# Substitutions in a nanobody against an exonuclease domain-containing protein

The target is an exonuclease domain-containing protein from Membranihabitans, possibly a single domain of it: MKFILFDLEATCWDGYHSNAIQEIIEIGALAINRYGEHMDEFDELVRPVINPRLSLYCQNLTGIQQQEVNAALDFETVYDDFETWANADVDTWFVSWGTFDPDLLREECERHLHADSLIGNYLDLRSAYTSMKDIPSRTGLVKALEYEEIDFEGTPHRALPDVLNMSDLFIRYLDSWDFS

The starting nanobody, numbered sequentially along the chain, is: QVQLVESGGGLVQAGDSLRLSCAASGRTSLIIHMAWFRQAPGKEREFVAAIFVYNDFAYYADSVRGRFTISKDNAKNTVNLRMNSLKSEDTAIYYCAATADSLFGGFGDPEEWDYWGQGTQVTVSS

The predicted pose of the binder on its target:
């Protein structure tokens, strides 16, 4: 049994573009074994194609600059690298904070590859955690870490740092999640 | 851990101006959005204005656009709401809210906001 914790950064806007198509600009992930040990990390930027110019809001929020995404590999290439890195099988579980990440990945796979995503078994850690603690279902990761007295380390709103902080919460309750 | 305290509410006449302040304390370095919501008697809590704390991006409900201004005072670690041309329908308890999450398109939903103040009463008489 292997766990792939992941987080996506996406093109985003200050709200007046609320119907704009979001595209992945960063994939961050952490492989954890069944004992809760960190095995490997993945962190790659992705070049958006539908809205290739990042909004100022997005750049300020994520710290990802226009020149960085301009130099990044396209989705098909980064996704192939991610799929190879994940090396998922029937006993692999994908984990994220909320369903935005797997839903966006599915949309991008349909758009660019005309295929389903690599995600088979999936745990929405936000739903599992907030249900376990009987707190609001839309509780953000930073607030959840606050409840656990876990200090957020590194740069927020970047994919791999967010995954690493989420992993502390995930591992603390590793015996409690439902993987059936 | 993040605490928000509103001030500046009171009784004013229609057409007057009023300035609300929200002081943030505790672990505020992770906060990226702050907002004002309001709740009139018998009504649901409704969005008024929000600010992205890294820059001057501000967002307003249609009912207050052009009359209200949200701003941040970094020196005092406060967010302010200047309310001009007040109307009787602006009478409400005004709440400060904050979150550490990115809120793409979700400003109007109170459940998207992690931290709340106690509220300050604004009453506009005709």
């Amino acid at each position: 049994m292997k766990f792939i914790l992941f987080d996506l950064e996406a093109t985003c806007w200050d709200g007046y573009h609320s119907n704009a198509i979001q595209e992945i600009i960063e994939i961050g992930a952490l492989a954890i074994n069944r004992y809760g040990e960190h095995m490997d990390e993945f962190d790659e930027l992705v070049r958006p194609v539908i809205n290739p110019r990042l909004s100022l809001y997005c750049q300020n929020l994520t710290g990802i600059q226009q020149q960085e995404v301009n130099a990044a590999l396209d989705f098909e290439t980064v996704y192939d690298d991610f799929e190879t890195w994940a090396n998922a099988d029937v006993d692999t579980w994908f984990v994220s904070w909320g369903t935005f990440d797997p839903d966006l990945l599915r949309e991008e796979c349909e758009r660019h590859l005309h295929a389903d995503s690599l995600i088979g078994n999936y745990l929405d850690l936000r739903s599992a955690y907030t249900s376990m603690k009987d707190i609001p279902s839309r509780t953000g990761l930073v607030k959840a870490l606050e409840y656990e007295e876990i200090d957020f380390e590194g740069t927020p709103h970047r994919a791999l740092p967010d995954v690493l902080n989420m992993s502390d919460l995930f591992i603390r309750y590793l015996d409690s999640w439902d993987f059936s | 851990q993040v605490q928000l305290v509103e001030s500046g509410g009171g009784l004013v006449q229609a057409g007057d101006s009023l300035r609300l302040s929200c002081a943030a304390s505790g672990r505020t370095s992770l906060i990226i959005h702050m907002a004002w919501f309001r709740q009139a008697p018998g009504k649901e809590r409704e969005f008024v204005a929000a600010i992205f704390v890294y820059n001057d991006f501000a967002y307003y409900a249609d009912s207050v656009r052009g009359r209200f201004t949200i701003s941040k005072d970094n020196a005092k670690n406060t967010v302010n709401l200047r309310m001009n041309s007040l109307k009787s329908e602006d009478t409400a308890i005004y709440y400060c809210a904050a979150t550490a999450d990115s809120l793409f398109g979700g400003f109007g939903d109170p459940e998207e906001w992690d931290y709340w103040g106690q509220g300050t009463q604004v009453t506009v008489s005709s």

All structures and effects described here come from computation, not from experiment.

(1) Substitution of leucine 103 to isoleucine, in CDR3, is predicted to be damaging relative to the starting sequence. The side chain remains hydrophobic but branches closer to the backbone. Neither nanobody can be placed reliably on the target, so contacts offer no explanation, and the starting sequence remains the parent.

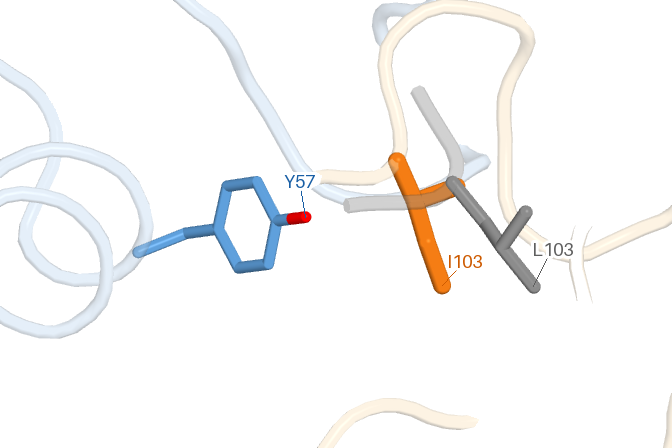
Leucine 103 to isoleucine with target Tyr57, colored as in all close-ups: old side chain gray, new side chain orange and target residues blue. Here and below, any dashes link polar atoms that lie close in one sampled model; the description keeps to bonds found in a majority of the models.

(2) Serine 102 to proline, also in CDR3, is predicted to be tolerated, with essentially no change. Proline restricts the backbone, but the binding mode is as uncertain with it as without it. The substitution is not retained.

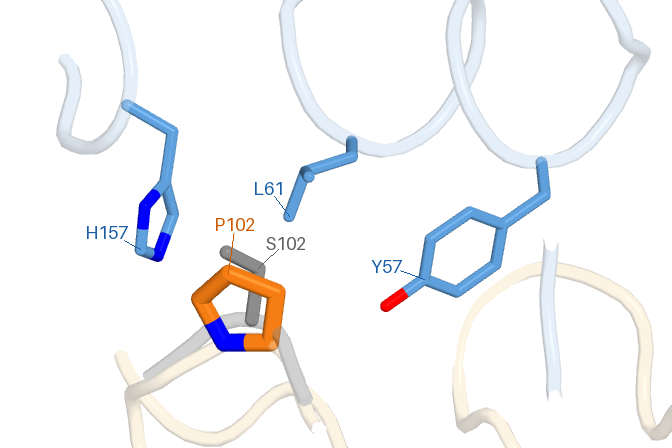
Serine 102 to proline, with target Tyr57, Leu61 and His157.

(3) In CDR2, phenylalanine 52 to alanine is predicted to be damaging. A large aromatic surface is removed, although without a dependable model of either complex the effect cannot be traced to a particular contact. Phe52 is kept.

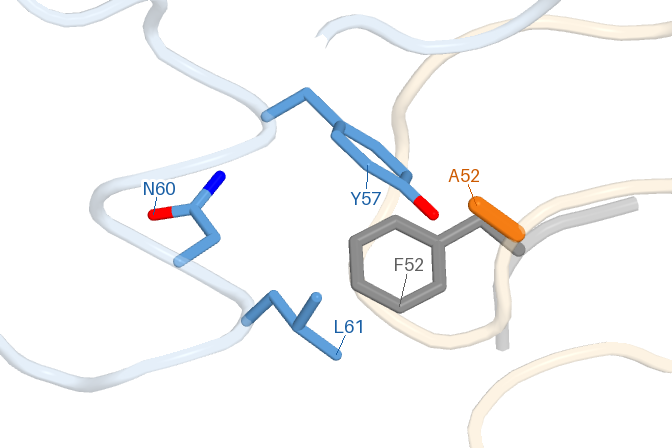
Phenylalanine 52 to alanine, with target Tyr57, Asn60 and Leu61.

(4) Two CDR3 substitutions, alanine 100 to tyrosine and glutamate 112 to leucine, are together predicted to be advantageous. A defined binding mode now emerges. Tyr100 lies against the target's helical residues Val142, Lys143 and Glu146, with a hydrogen bond to Glu146 and a backbone hydrogen bond to His157. Leu112 rests against Arg138 in a target loop. Tyrosine plausibly suits its site by offering both a nonpolar ring and a hydroxyl for the carboxylate, but this variant does not separate the two contributions. It becomes the parent sequence.

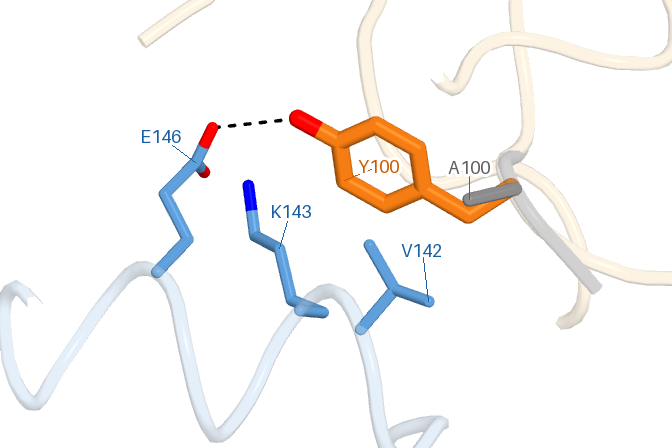
Alanine 100 to tyrosine, with target Val142, Lys143 and Glu146.

(5) Combining aspartate 101 to leucine with tyrosine 115 to glutamate, both in CDR3, is predicted to be severely damaging. In the parent, Asp101 only grazes target Gly140, whereas Tyr115 lies along target Lys143 and hydrogen-bonds to it and to Glu146. The variant has no reliable binding mode. Losing the ring and bringing a negative charge near Glu146 is a plausible cause, though Leu101 may also contribute. Both substitutions are discarded.

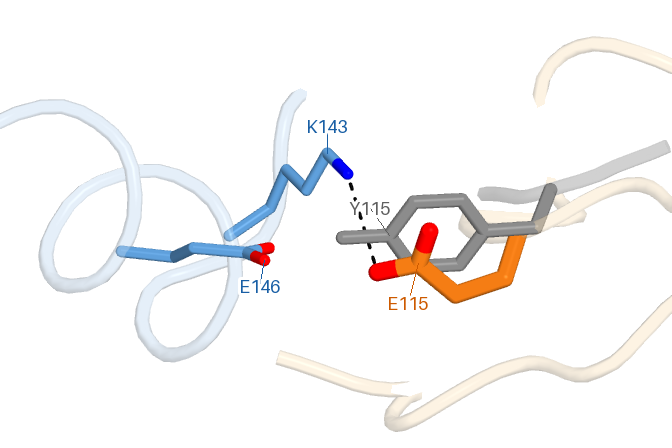
Tyrosine 115 to glutamate, with target Lys143 and Glu146.

(6) Tyrosine 100 to phenylalanine is predicted to be damaging and is not adopted. Phenylalanine keeps the ring that covers target Val142, Lys143 and Glu146 in the parent, yet the nanobody no longer settles into a defined position. Because only the hydroxyl is removed, its hydrogen bond to Glu146 appears important for anchoring the complex.

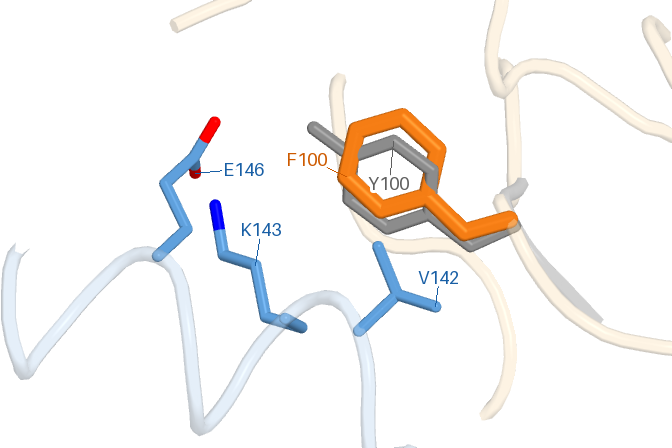
Tyrosine 100 to phenylalanine, with target Val142, Lys143 and Glu146.

(7) Tyrosine 54 to asparagine in CDR2, with phenylalanine 104 to tyrosine in CDR3, is predicted to be tolerated without net benefit. Tyr54 makes only marginal contact with target Asn60, and Asn54 has no persistent partner. Phe104 touches target Cys12, while Tyr104 also reaches Ala10 and Leu61 and hydrogen-bonds to Glu9. Elsewhere, nanobody Phe57 and Tyr59 meet target Tyr57, and Ser102 bonds to target His157, but the His33 hydrogen bond to target Tyr57 and the Leu112 contact with target Arg138 disappear. Gains and losses may cancel, and the parent is unchanged.

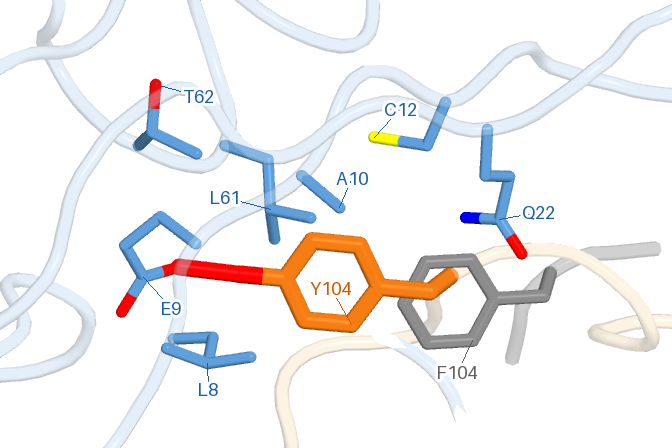
Phenylalanine 104 to tyrosine, with target Leu8, Glu9, Ala10, Cys12, Gln22, Leu61 and Thr62.

(8) A damaging effect is predicted for histidine 33 to tyrosine in CDR1 together with phenylalanine 57 to asparagine in CDR2. His33 both lies against target Tyr57 and hydrogen-bonds to it, whereas Tyr33 keeps only the bond. Asn57 replaces the ring's contact with target Asp14 by a hydrogen bond. Nanobody Ile32 and Tyr59 gain contacts with target Leu61 and Asp14, respectively, but Tyr100 loses its close fit with Glu146, as does Ser102 with Leu61. The new interactions seem not to repay the lost packing, and the pair is dropped.

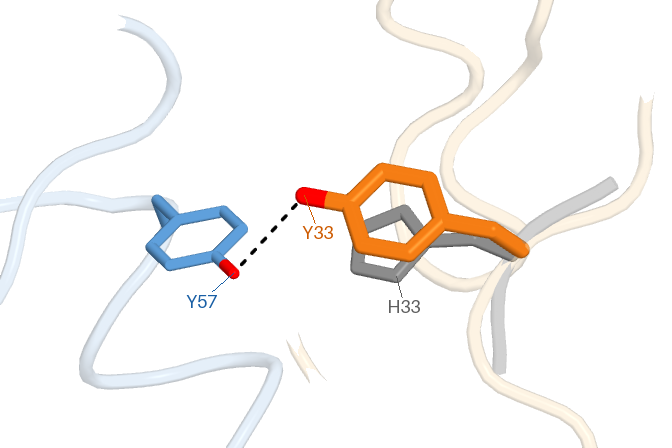
Histidine 33 to tyrosine, with target Tyr57.

(9) Tyrosine 100 to serine, with leucine 112 back to glutamate, is predicted to be highly damaging. The parent's contacts at target Val142, Lys143, Glu146 and Arg138 give way to an uncertain placement. Serine has a hydroxyl but is probably too short to stand in for tyrosine, although the reversion at 112 may share the blame. Tyr100 and Leu112 stay.

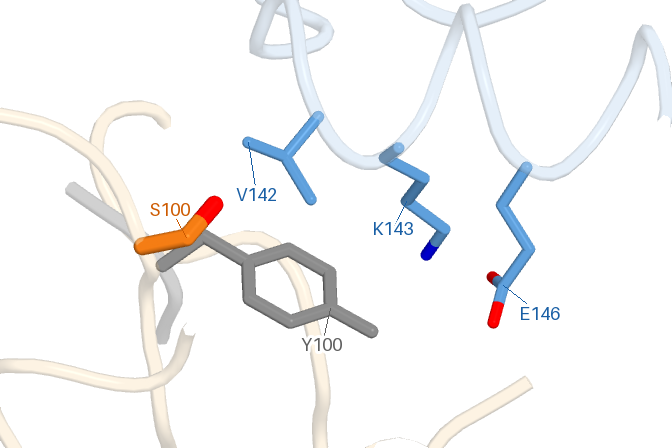
Tyrosine 100 to serine, with target Val142, Lys143 and Glu146.

(10) Serine 102 to proline, now in the parent carrying Tyr100 and Leu112, is predicted to be strongly advantageous. Either residue sits against Leu61 in a target helix. The new contacts arise elsewhere, with nanobody Tyr59 hydrogen-bonding to target Asp14 and Phe104 meeting target Tyr57. Proline may stiffen CDR3 in a favorable shape while presenting a nonpolar ring to the leucine. Its neutrality in variant 2 suggests that this helps only once the nanobody is anchored. This variant is the new parent sequence.

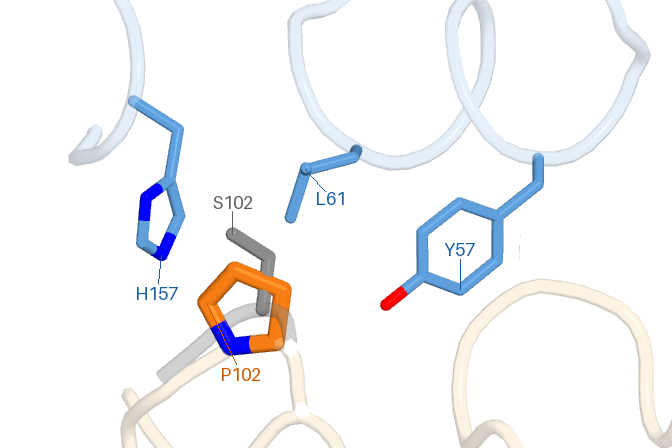
Serine 102 to proline, with target Tyr57, Leu61 and His157.

(11) In CDR2, tyrosine 54 to proline is predicted to be advantageous. In this parent Tyr54 contacts both Asn60 and Leu61 of the target, whereas Pro54 contacts only Asn60. The contacts therefore do not account for the gain, which may instead reflect a more constrained CDR2 backbone. Pro54 is carried into the parent sequence.

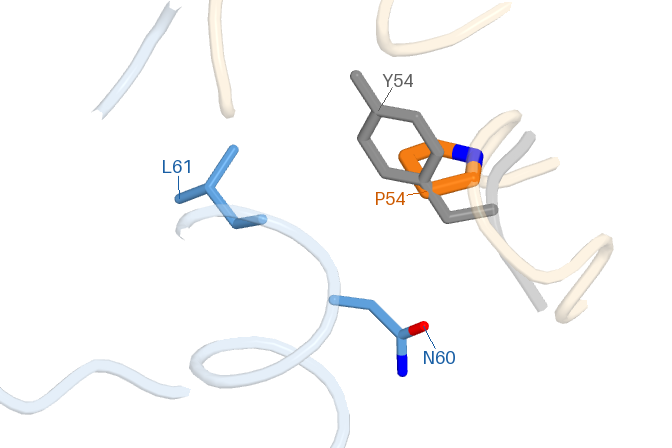
Tyrosine 54 to proline, with target Asn60 and Leu61.

(12) Histidine 33 to glutamate in CDR1 and asparagine 55 to glycine in CDR2 are jointly predicted to be damaging. The His33 hydrogen bond and ring contact with target Tyr57 dwindle to a glancing touch, as does the Asn55 contact with target Asn60. Nanobody Phe57 gains target Asp14, Leu56 and Tyr57, but Leu30, Tyr59 and Pro102 lose their contacts with target Val142, Asp14 and Tyr57, respectively. Both substitutions appear to loosen the hold on the Tyr57 helix, and neither is kept.

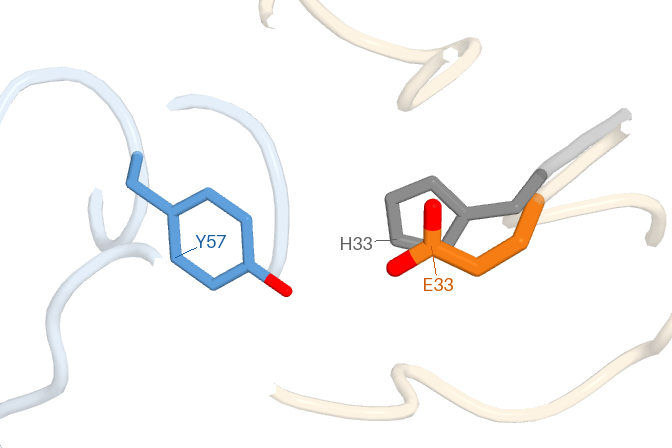
Histidine 33 to glutamate, with target Tyr57.

(13) For isoleucine 32 to leucine in CDR1 with proline 102 to lysine in CDR3, the predicted effect is severely damaging. Ile32 fits against target Leu61 and His157, but Leu32 merely brushes Pro156. Lys102 keeps the proline's contacts with Leu61 and His157, loses Tyr57, and forms salt bridges with target Asp7, Glu9 and Asp162. The nanobody shifts, gaining contacts through Asn55 and Phe57 while Arg27, Leu30 and His33 lose interactions with target Asp151, Pro156 and Tyr57, respectively. Reaching the acidic cluster seemingly does not offset the disturbance to CDR1. The parent stands.

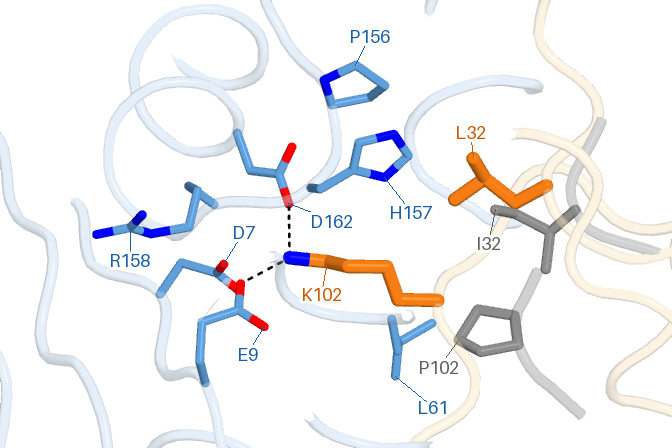
Proline 102 to lysine and isoleucine 32 to leucine, with target Asp7, Glu9, Leu61, Pro156, His157, Arg158 and Asp162.

(14) Tyrosine 59 to serine, in the CDR2 region, is predicted to be damaging and is discarded. Tyr59 rests against Asp14 in a target loop and hydrogen-bonds to it, whereas Ser59 makes no lasting contact. A backbone hydrogen bond appears between Tyr100 and target His157 but does not compensate. The hydroxyl apparently needs the reach of the aromatic ring.

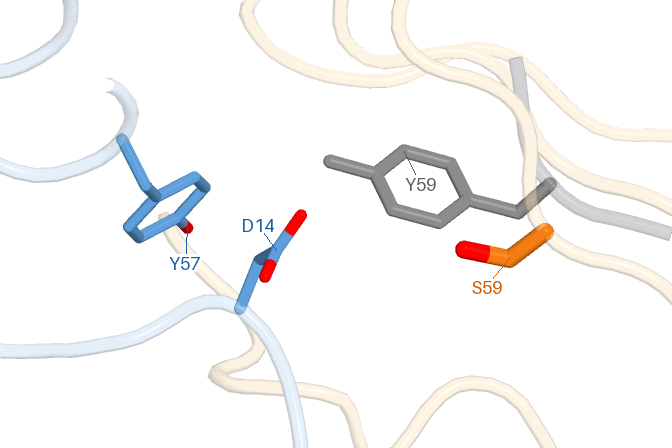
Tyrosine 59 to serine, with target Asp14 and Tyr57.

(15) A strongly damaging effect is predicted for tyrosine 100 to isoleucine, which is not retained. The fit against target Val142, Lys143 and Glu146 is replaced by an undefined binding mode. Isoleucine has no flat ring and cannot hydrogen-bond to Glu146 through its side chain. As with phenylalanine, hydrophobicity alone seems insufficient.

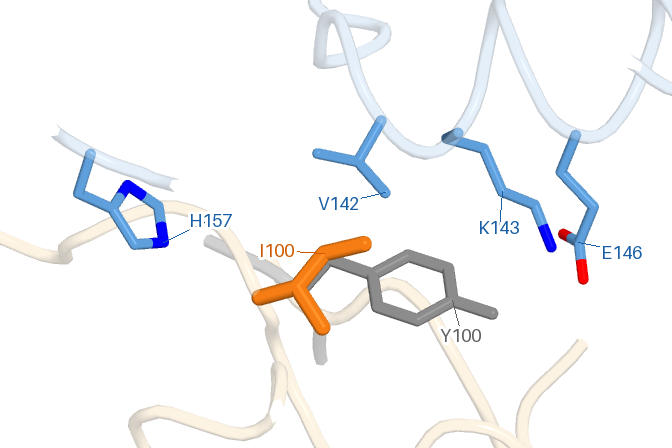
Tyrosine 100 to isoleucine, with target Val142, Lys143, Glu146 and His157.

(16) Leucine 30 to arginine in CDR1, paired with leucine 103 to glutamate in CDR3, is predicted to be highly damaging. Leu30 occupies a hydrophobic patch of target Val142, Phe152 and Pro156, whereas Arg30 forms a salt bridge with Asp151 and bonds to the Phe152 backbone. Leu103 only skims target Tyr57, and Glu103 pairs with target Arg126. The nanobody moves, making new contacts through Asn55, Tyr59 and Asp114 but losing the His33 and Phe52 interactions with target Tyr57 and the Tyr59 bond to target Asp14. The charge pairs probably come at the expense of the overall fit, and both substitutions are rejected.

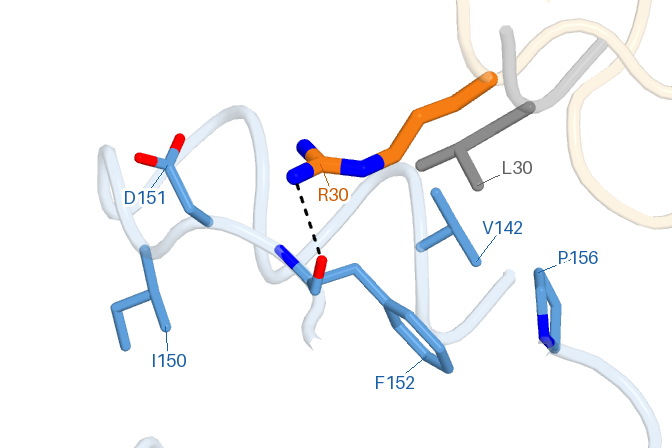
Leucine 30 to arginine, with target Val142, Ile150, Asp151, Phe152 and Pro156.

(17) Proline 54 to serine is predicted to be severely damaging. Ser54 does not maintain the contact with target Asn60, and neighboring Asn55 loses it too. Hydrogen bonds from nanobody Gln1 to target Glu146 and from Tyr59 to target Asp14 also vanish, while Phe57, Tyr100 and Leu103 gain contacts. Such widespread change fits the idea that proline holds CDR2 in shape, although asparagine was tolerated here in the earlier, doubly substituted variant 7. Pro54 remains.

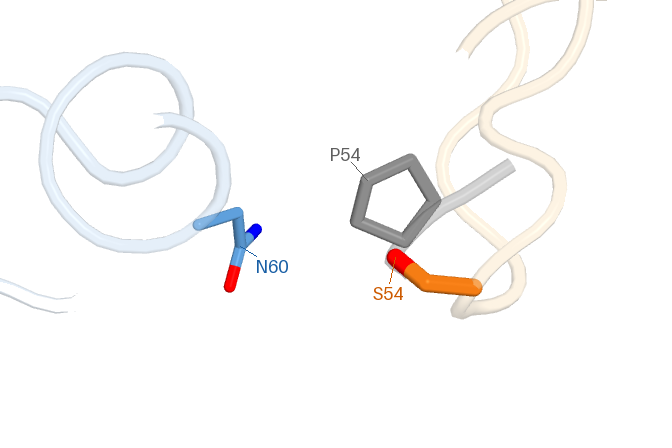
Proline 54 to serine, with target Asn60.

(18) Together, leucine 30 to histidine and tyrosine 100 to glutamine are predicted to be strongly damaging. In the parent both residues contact target Val142, with Leu30 extending to Phe152 and Pro156, and Tyr100 to Lys143 and Glu146. The variant cannot be positioned with confidence. More polar side chains presumably cover this surface poorly, though their separate effects are unresolved. Neither is adopted.

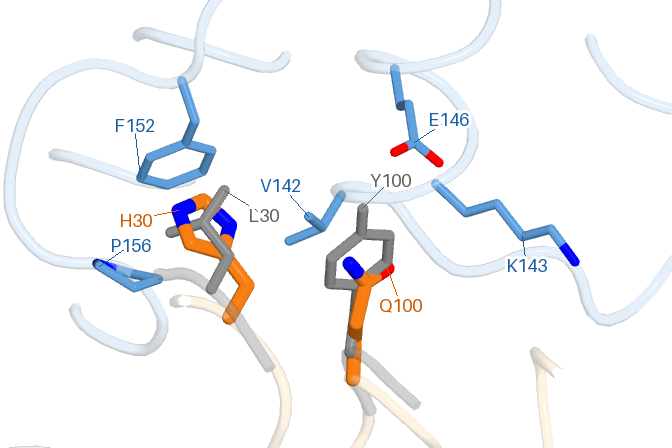
Tyrosine 100 to glutamine and leucine 30 to histidine, with target Val142, Lys143, Glu146, Phe152 and Pro156.

Variant 11, carrying Pro54, Tyr100, Pro102 and Leu112, is the best design overall. It has a confidently modelled interface and is predicted to bind far better than the starting nanobody.

Its sequence is: QVQLVESGGGLVQAGDSLRLSCAASGRTSLIIHMAWFRQAPGKEREFVAAIFVPNDFAYYADSVRGRFTISKDNAKNTVNLRMNSLKSEDTAIYYCAATYDPLFGGFGDPELWDYWGQGTQVTVSS

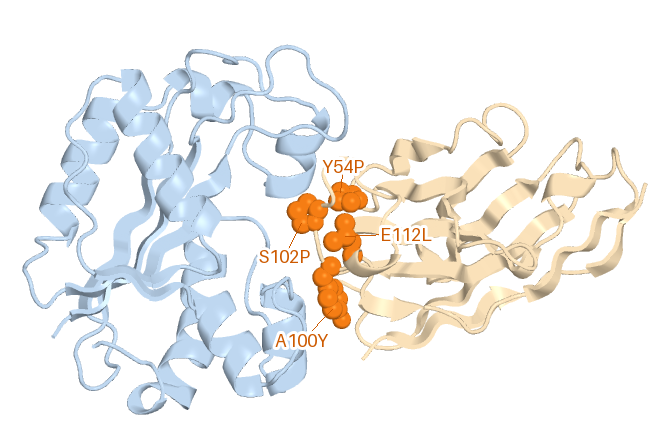
The final complex, with the target pale blue, the nanobody pale orange and side chains that differ from the start as orange spheres.

The predictions favor a binder that grips two helical surfaces of this target. At target Val142, Lys143 and Glu146, they favor tyrosine at nanobody position 100, where both ring and hydroxyl appear necessary and every variant replacing it fares worse. Nanobody Tyr115 adds hydrogen bonds to Lys143 and Glu146, supported by Asp114 and Gln1. Beside this helix, hydrophobic Leu30 covers target Val142, Phe152 and Pro156.

At target Tyr57, Asn60 and Leu61, the models favor closely fitting rings and nonpolar side chains. Pro54 and Pro102 each bring a predicted gain on their own, probably by fixing loop shape, and are accompanied by Ile32, Phe52, Asn55, Phe104 and the hydrogen-bonding His33. In the surrounding target loops, Asp14 is best served by the long reach of Tyr59, while Asp151 and Arg138 form salt bridges with nanobody Arg27 and Glu111, respectively. Leu112 is inherited with Tyr100, but its own value is not established.

The predictions disfavor shortening the tyrosines at 59, 100 and 115, giving up either proline, or placing charges at 30, 33, 102 and 103, although several of these changes occur only in pairs. New salt bridges are not favored when they come with a displaced nanobody and a weaker predicted hold on the Tyr57 helix.